Researcher: The target is a DUF222 domain-containing protein from Halobacteria.

Target sequence: MTVDTGEAPITGAVVERVAQGVDPTPSAIADALLALNAELIGRHGELERRAVHVTVDGTRAYRVGRDEWAALLDDFDFDESTAAALRLAHTEQARLLFATAVGADDRFTSDEAGVVVGIDTAEQF

Starting antibody Fv: VH: QVQLVQSGAEVKKPGSSVKVSCKASGGDFRVYMYHWVRQAPGQGLEWIGRIKPIISQTNYNQKFKGRATITADKSTSTAYMELSSLRSEDTAVYYCARWGYDIWKPSAYWGQGTLVTVSS VL: QIQLTQSPSSLSASVGDRVTITCSASSSVNRLYWYQQKPGKAPKAWIYYASTLASGVPSRFSGSGSGTDYTLTISSLQPEDFATYYCQQDSGKLWTFGGGTKVEIK

A model of the two together, with the target as the first chain:
Amino acid sequence: MTVDTGEAPITGAVVERVAQGVDPTPSAIADALLALNAELIGRHGELERRAVHVTVDGTRAYRVGRDEWAALLDDFDFDESTAAALRLAHTEQARLLFATAVGADDRFTSDEAGVVVGIDTAEQF
Amino acid sequence: QVQLVQSGAEVKKPGSSVKVSCKASGGDFRVYMYHWVRQAPGQGLEWIGRIKPIISQTNYNQKFKGRATITADKSTSTAYMELSSLRSEDTAVYYCARWGYDIWKPSAYWGQGTLVTVSS
Amino acid sequence: QIQLTQSPSSLSASVGDRVTITCSASSSVNRLYWYQQKPGKAPKAWIYYASTLASGVPSRFSGSGSGTDYTLTISSLQPEDFATYYCQQDSGKLWTFGGGTKVEIK
Repeated sequence: MTVDTGEAPITGAVVERVAQGVDPTPSAIADALLALNAELIGRHGELERRAVHVTVDGTRAYRVGRDEWAALLDDFDFDESTAAALRLAHTEQARLLFATAVGADDRFTSDEAGVVVGIDTAEQF
Repeated sequence: QVQLVQSGAEVKKPGSSVKVSCKASGGDFRVYMYHWVRQAPGQGLEWIGRIKPIISQTNYNQKFKGRATITADKSTSTAYMELSSLRSEDTAVYYCARWGYDIWKPSAYWGQGTLVTVSS
Repeated sequence: QIQLTQSPSSLSASVGDRVTITCSASSSVNRLYWYQQKPGKAPKAWIYYASTLASGVPSRFSGSGSGTDYTLTISSLQPEDFATYYCQQDSGKLWTFGGGTKVEIK
């Protein structure tokens, strides 16, 4: 049984794999992913102008520098292990999307990380 | 629709505590931020603190550290703010506000306010 | 902690006037918002990110600024615009409000 990541566009399989190498449980990573996703929905547009990106089936992946990625967590009190888990989960999911996209350069350097966000979210008010 | 319904007005004596509730509807309660802001009569807005329920993260205005406690009950979709050691200066309307994002922009929704009167 | 100073604290103006309200921060801010509040009502988000109007806000309102100095402008004041306006900054974990600017009918 894989963990439920809700509206976060990172699969339970990715979360389970990341969890094997970090302290937080898959459930704790999923909760943190949901917290971050709720902010990314409204904040990712700046990346669209600056970062290499691909879109596959309504999911957007950005390739960004490690420092740029770390700044996404400025609003949070995540410990280092949770922050690493979030970065690894987003980066693994982003690599999968870049590898799927036709004609995209899917190389990530050691200084790069991924950001994944749903751009067709149907959240209604 | 998003609605934030706060508990009713309270009259309190100095030295006591008050706990104000804010029941939210619309969306997934767990993933939004819930802020508490007060406004004394004839005065401006003053931020007390906030909570992110899904990760249980709280942040407080230093002025209120030690007196304010912000909590959330995910099962009832309700945020709470408790203020202890009340003084007459704490007389104010207390608001809860949901801060979050919809597609492309932030969004904020406010409760109707709760008047807390502290009188000797 | 960042402090926000609004100027003026109040003003009187006539319908049709151009109104400018300023908000100065003690240090550079990243996210600045404006709220409108009418007596007896909760504040309403009015301008996001210094310059983006909230849904339903008339185009006579505009916002500008960066770093430490921000303005809210009403190009032609209407009867429904008489209210108190607050700036607010979000430093990621903490909010700060300005002292407010009350816009009154002359």

Modeller: Every structure and outcome here is a model's prediction, with nothing measured in an assay.

Researcher: Numbering sequentially along each chain, the first candidate pairs VH V31F with VH W104T. Val31 rests against target Ala38, and Trp104 against target His44. How does it fare?

Modeller: It ranks far lower than the start, and no reliable pose emerges. Phenylalanine may crowd the helix at target Ala38, or threonine may cover too little surface, but the two effects cannot be separated.

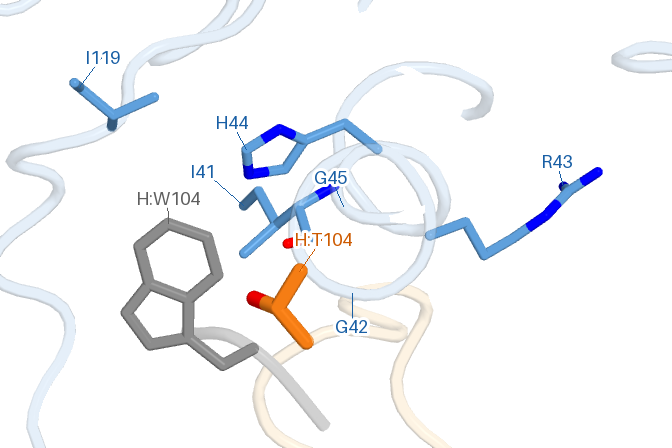
VH W104T near target Ile41, Gly42, Arg43 and His44, with the old side chain gray, the new one orange and target residues blue. Dashes in these pictures mark polar contacts in a single prediction; the text follows the consensus of the predictions, so the two can differ.

Researcher: What about VH I54Y? Ile54 lies against target Asp31, Leu34 and Ala35.

Modeller: That ranks lower, so the start remains the current lead. The Fv's placement is uncertain, though a long aromatic side chain plausibly fits this helix face less well than compact isoleucine.

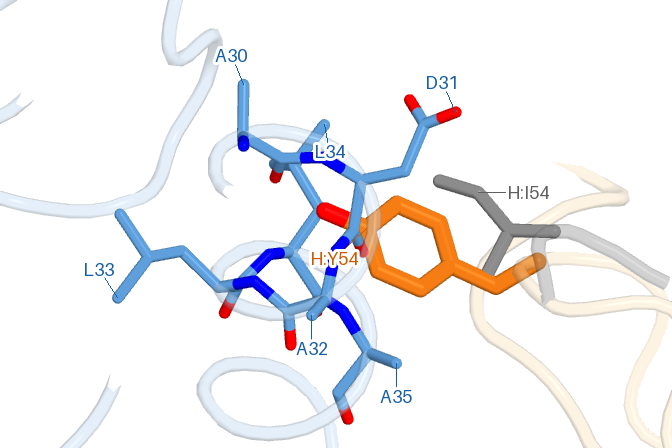
VH I54Y beside target Asp31, Leu34 and Ala35.

Researcher: VH I103S changes a CDR-H3 residue with no consistent target contact. What happens?

Modeller: It ranks far higher and becomes the current lead. Ser103 only grazes target Asp120, but its neighbours shift. VH Tyr101 gains contact with target Ile41, while VH Trp104 leaves target His44, settles against target Asp120 and hydrogen-bonds to the backbone of target Gly118. VH Val31 loosens from target Ala38. Removing isoleucine, which branches close to the backbone, may let the loop adopt a more suitable shape.

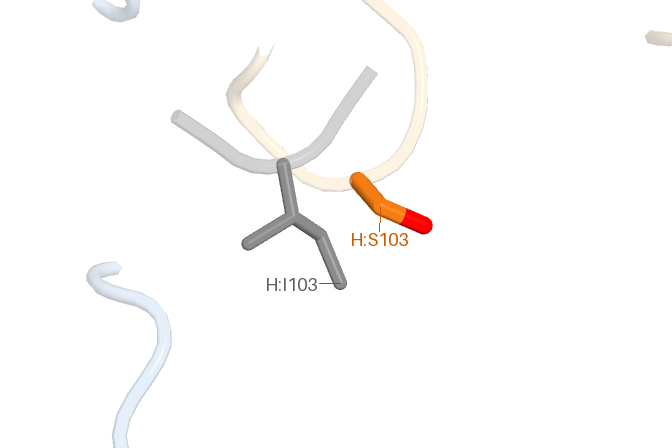
VH I103S, with no target residue near enough to draw.

Researcher: With Ser103 carried forward, what does VH I55V do? Ile55 contacts target Asp31, Ala35, Phe76 and Phe78.

Modeller: The candidate ranks far lower, with no dependable pose. Valine is just one carbon smaller, but isoleucine spans a largely hydrophobic patch between a target helix and loop, and its full reach probably matters.

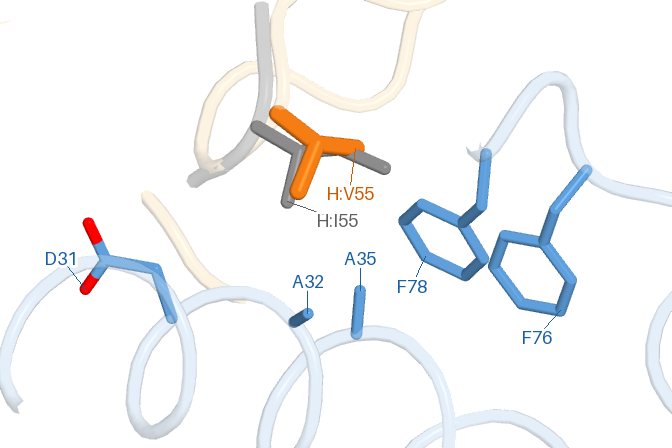
VH I55V among target Asp31, Ala35, Phe76 and Phe78.

Researcher: VL Arg31 forms a salt bridge with target Asp75, but also sits near the like charge of target Arg43. How does VL R31N compare?

Modeller: Far lower than the current lead. Asn31 has no lasting contact with the target. Both the attraction and the repulsion disappear, so the contacts alone don't explain the drop; asparagine itself may be unfavorable in these surroundings.

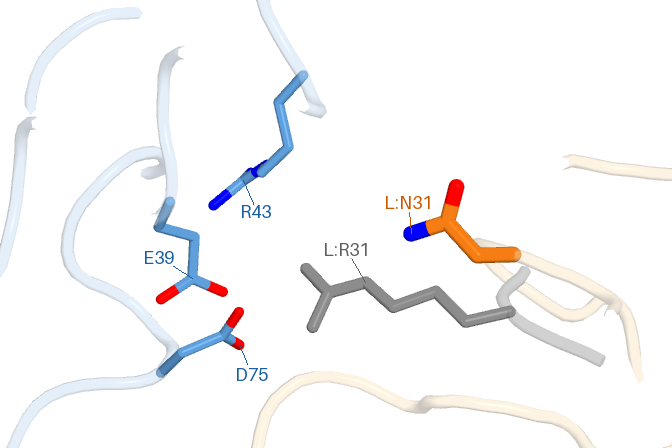
VL R31N near target Glu39, Arg43 and Asp75.

Researcher: And VH I55T, at the isoleucine touching target Asp31, Ala35, Phe76 and Phe78?

Modeller: This ranks far lower. The Fv docks differently, and Thr55 makes no regular target contact. Threonine is shaped like valine but polar, so both results suggest that this patch needs a longer hydrophobic side chain.

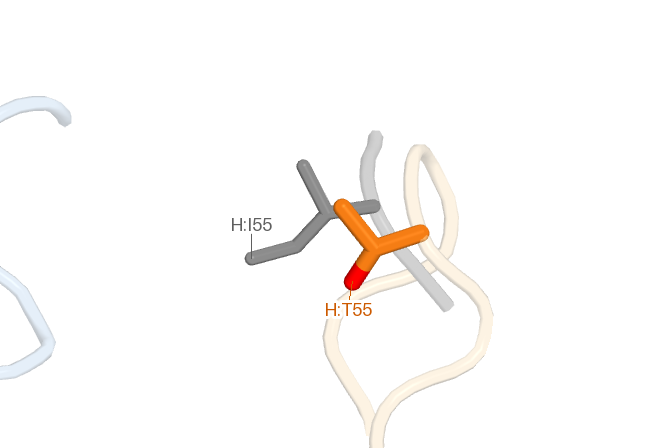
VH I55T, with no target residue in drawing range.

Researcher: VH T58S removes a methyl group from a residue that only brushes target Asp77. Where does it land?

Modeller: It lands far lower in the ranking. Ser58 keeps no stable contact, and VH Trp104 loses its hydrogen bond to the backbone of target Gly118. Threonine might support the shape of CDR-H2, but its own faint contact doesn't account for so large an effect.

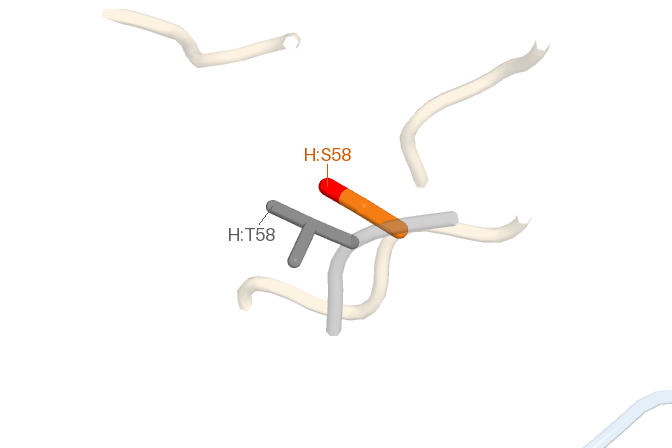
VH T58S, with no target residue close enough to show.

Researcher: Next come VH K52Y and VH N59Y together. Lys52 forms a salt bridge with target Glu39 and leans on target Phe76, while Asn59 skims target Asp77.

Modeller: The pair ranks far lower and cannot be placed with confidence. Two added rings may crowd the target loop, although either edit alone could be responsible.

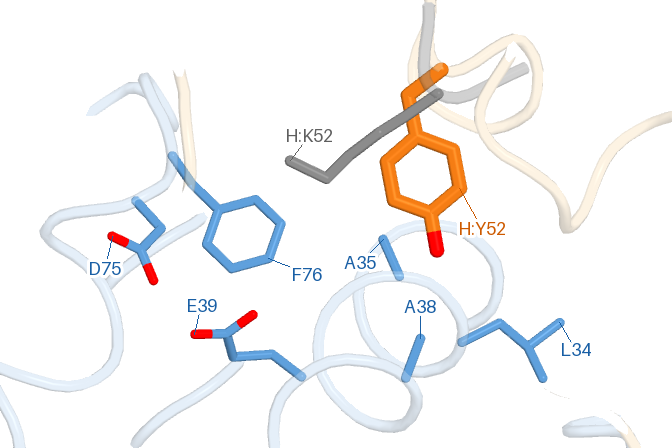
VH K52Y near target Ala35, Glu39, Asp75 and Phe76.

Researcher: What of VH R30F, where the arginine just reaches target Leu34?

Modeller: It ranks lower. The Fv takes another pose, with Phe30 against the target's Arg50. An exposed aromatic ring may favor a different patch at the expense of the existing arrangement.

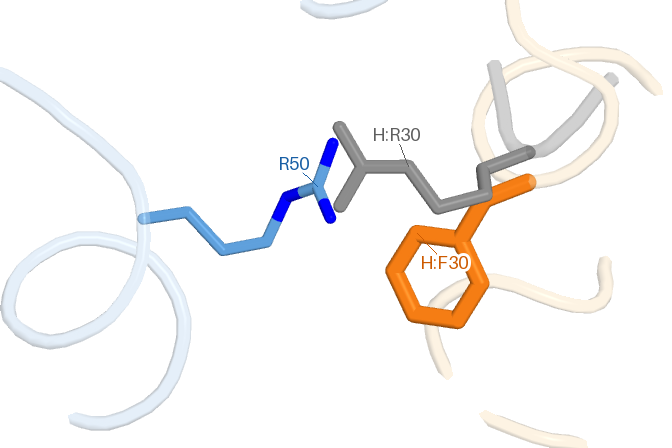
VH R30F beside the target's Arg50.

Researcher: Suppose VL R31N comes with VL G92N. Arg31 pairs with target Asp75 near target Arg43, and Gly92 lightly touches that same aspartate.

Modeller: The ranking is about level, and the current lead stays. Neither asparagine holds a target contact, but VH Arg50 and VH Lys52 gain salt bridges to target Asp75, and Lys52 also hydrogen-bonds to its backbone. Since R31N alone ranks far lower, G92N appears to compensate, perhaps by helping those VH residues engage the aspartate.

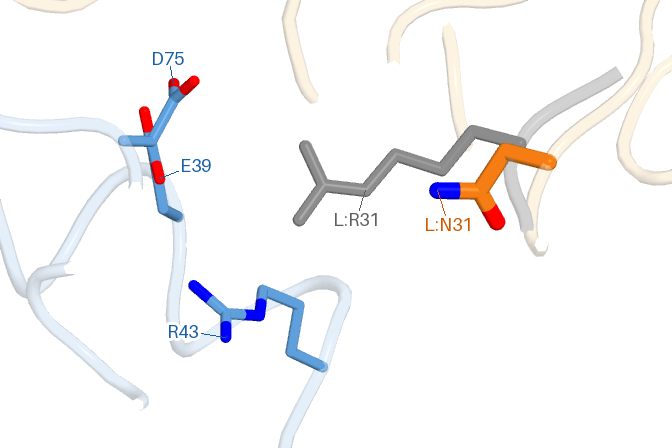
VL R31N with target Glu39, Arg43 and Asp75.

Researcher: And VH I54N with VL R31N? These replace the isoleucine on target Asp31, Leu34 and Ala35, and the arginine paired with target Asp75.

Modeller: That combination ranks far lower, and its pose is unresolved. A small polar residue probably covers the helix poorly, but R31N alone also gives a large drop, so the blame cannot be assigned to I54N.

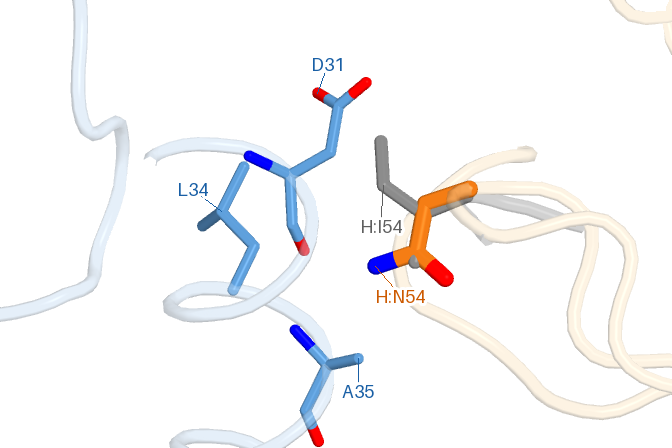
VH I54N beside target Asp31, Leu34 and Ala35.

Researcher: VL R31G removes the side chain near target Asp75 and Arg43 altogether. What follows?

Modeller: The rank is essentially unchanged, and the edit is not carried forward. Gly31 makes no persistent contact, so the salt bridge looks dispensable, perhaps because repulsion from target Arg43 offsets it. Why glycine is tolerated when asparagine alone is not remains unclear from the contacts.

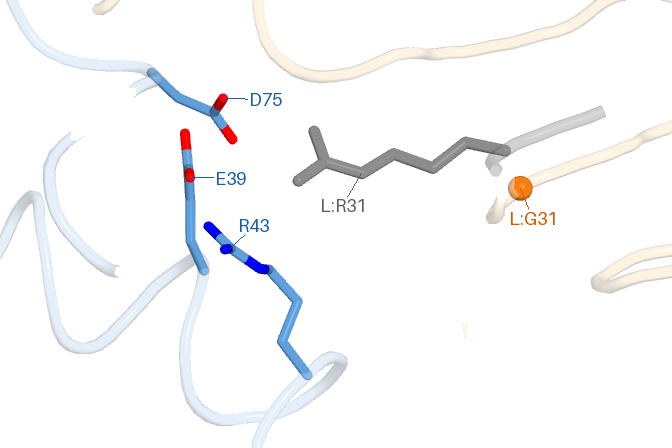
VL R31G near target Glu39, Arg43 and Asp75.

Researcher: VH Gln57 hydrogen-bonds to the backbone of target Asp75 and Asp77, and lies against target Phe76 and Asp77. How does VH Q57K do?

Modeller: It ranks far lower, without a trustworthy pose. Lysine might seem suited to an acidic loop, but glutamine's amide can both donate and accept hydrogen bonds. Lysine only donates, and probably cannot reproduce that fit to the backbone.

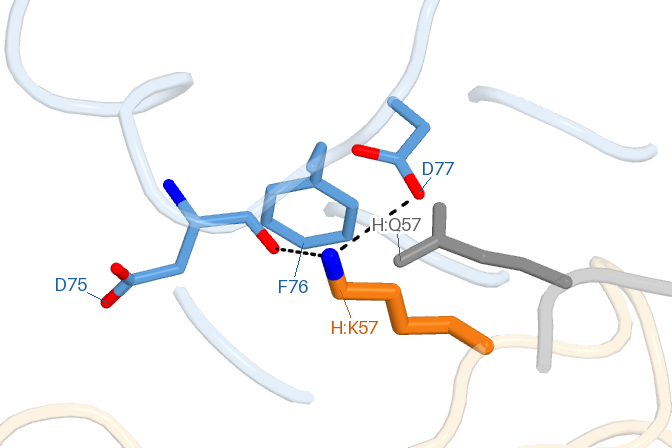
VH Q57K beside target Asp75, Phe76 and Asp77.

Researcher: What about VH V31P? In the current lead, Val31 has only a glancing contact with target Ala38.

Modeller: Proline there ranks far lower. It grazes target Leu34 and Ala38, while VL Tyr49 gains a hydrogen bond to the backbone of target Gly42 and VH Trp104 loses its bond to target Gly118. Proline's rigid ring may reshape CDR-H1 and disturb the neighbouring loops.

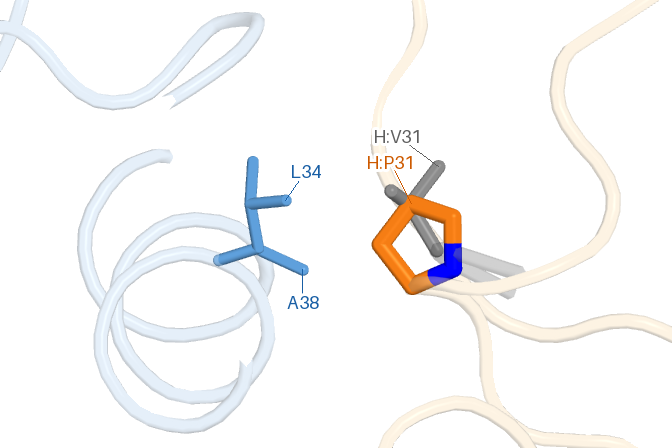
VH V31P near target Leu34 and Ala38.

Researcher: VH S103Y puts a ring where serine just brushes target Asp120. How does that compare?

Modeller: It ranks higher and takes over as the current lead. Tyr103 has no sustained target contact, so direct interactions don't explain the gain. With both small serine and large tyrosine outranking isoleucine, an effect on loop shape seems likelier than a simple size preference.

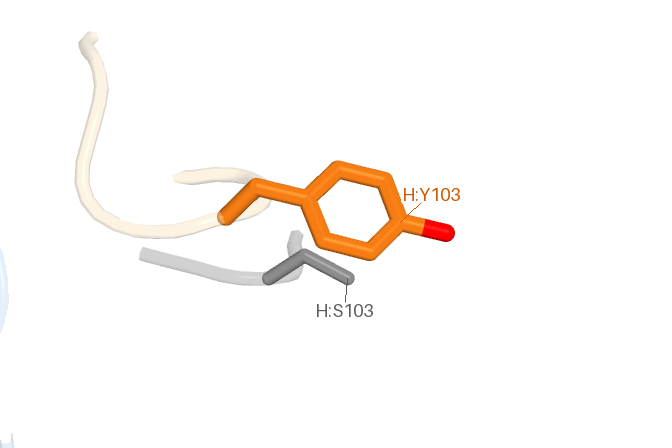
VH S103Y, with no target residue near enough to appear.

Researcher: On that background come VH K52I and VH W104G. Lys52 has a salt bridge to target Glu39, a hydrogen bond to the backbone of target Asp75 and contact with target Phe76. Trp104 rests on target Ile41, Ile119 and Asp120 and bonds to the backbone of target Gly118.

Modeller: Together they rank higher, and both enter the current lead. Ile52 keeps the contact with target Phe76, while Gly104 only skims target Ile41 and Gly42. VH Val31 regains its fit against target Ala38, and VH Met33 now meets target Glu39 and Asp75. The shorter side chains may let VH sit closer to the helix and loop, though neither edit can be credited individually.

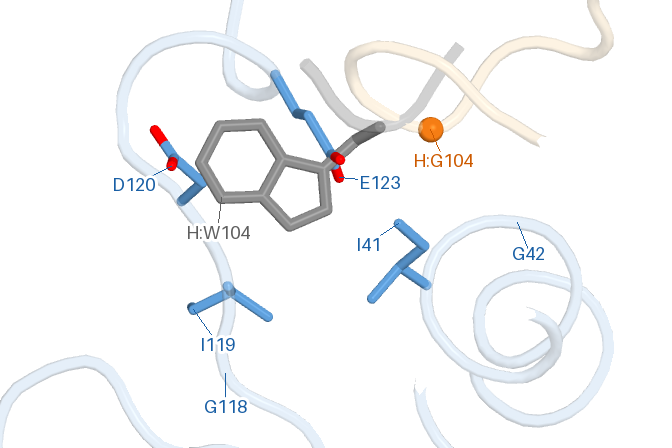
VH W104G near target Ile41, Gly42, Gly118, Ile119 and Asp120.

Researcher: From there, what does VH I54K do? Ile54 still sits on target Asp31, Leu34 and Ala35.

Modeller: The candidate ranks far lower. Lys54 forms a salt bridge with target Asp31 and still touches target Leu34, but loses target Ala35. VH Tyr101 also parts from target Ile41, and VL Arg31 and Lys93 from target Asp74. As the tyrosine and asparagine candidates also suggest, compact hydrophobic packing probably suits this spot best.

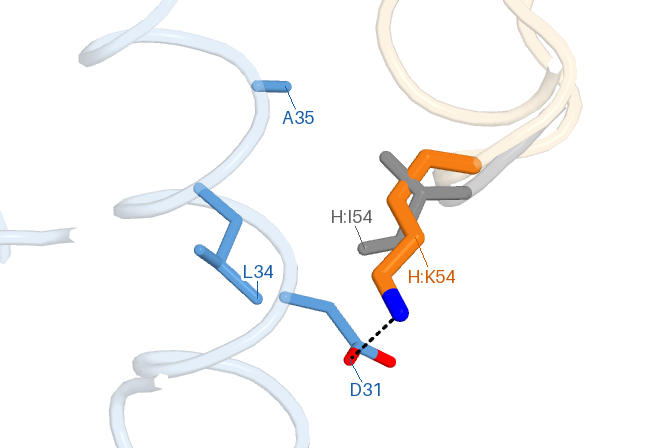
VH I54K beside target Asp31, Leu34 and Ala35.

Researcher: Which design is best overall?

Modeller: The one carrying VH K52I, I103Y and W104G relative to the start. It ranks far higher than the starting Fv, and its interface is predicted with confidence.

Final design: VH: QVQLVQSGAEVKKPGSSVKVSCKASGGDFRVYMYHWVRQAPGQGLEWIGRIIPIISQTNYNQKFKGRATITADKSTSTAYMELSSLRSEDTAVYYCARWGYDYGKPSAYWGQGTLVTVSS VL: QIQLTQSPSSLSASVGDRVTITCSASSSVNRLYWYQQKPGKAPKAWIYYASTLASGVPSRFSGSGSGTDYTLTISSLQPEDFATYYCQQDSGKLWTFGGGTKVEIK

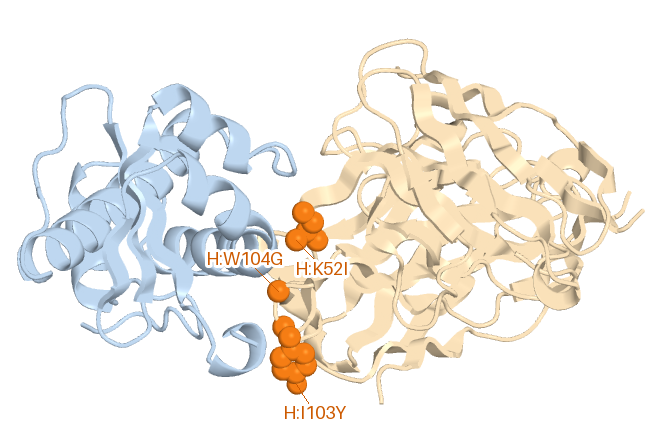
The whole final complex, with the target pale blue, the binder pale orange and side chains that differ from the start as orange spheres.

Researcher: What does this target want from a binder?

Modeller: The predictions favor a hydrophobic CDR-H2 joining the target's helix to its loop. VH Ile54 covers target Asp31, Leu34 and Ala35, VH Ile55 reaches from that helix to target Phe76 and Phe78, and VH Ile52 adds contact with Phe76. Beside them, an amide at VH Gln57 suits the loop's backbone. VH Val31, Met33 and Tyr101 extend the packing along the helix as far as target Gly42.

Polar residues meet the acidic loop: VH Arg50 pairs with target Asp75, and VL Lys93 and VH Asn59 engage target Asp77. VL Arg31 bridges to target Asp74 and Asp75, although glycine there is tolerated in an earlier lead. In CDR-H3, the predictions prefer tyrosine, then serine, over isoleucine at VH 103, and favor VH Gly104 in combination with Ile52.

They argue against shortening VH Ile55, putting a ring or lysine at VH 54, and trading VH Gln57 for lysine, as well as VH R30F, V31P and T58S, and VL R31N alone. Acidic as this site is, predicted binding appears to depend more on close packing and backbone hydrogen bonds than on added positive charge.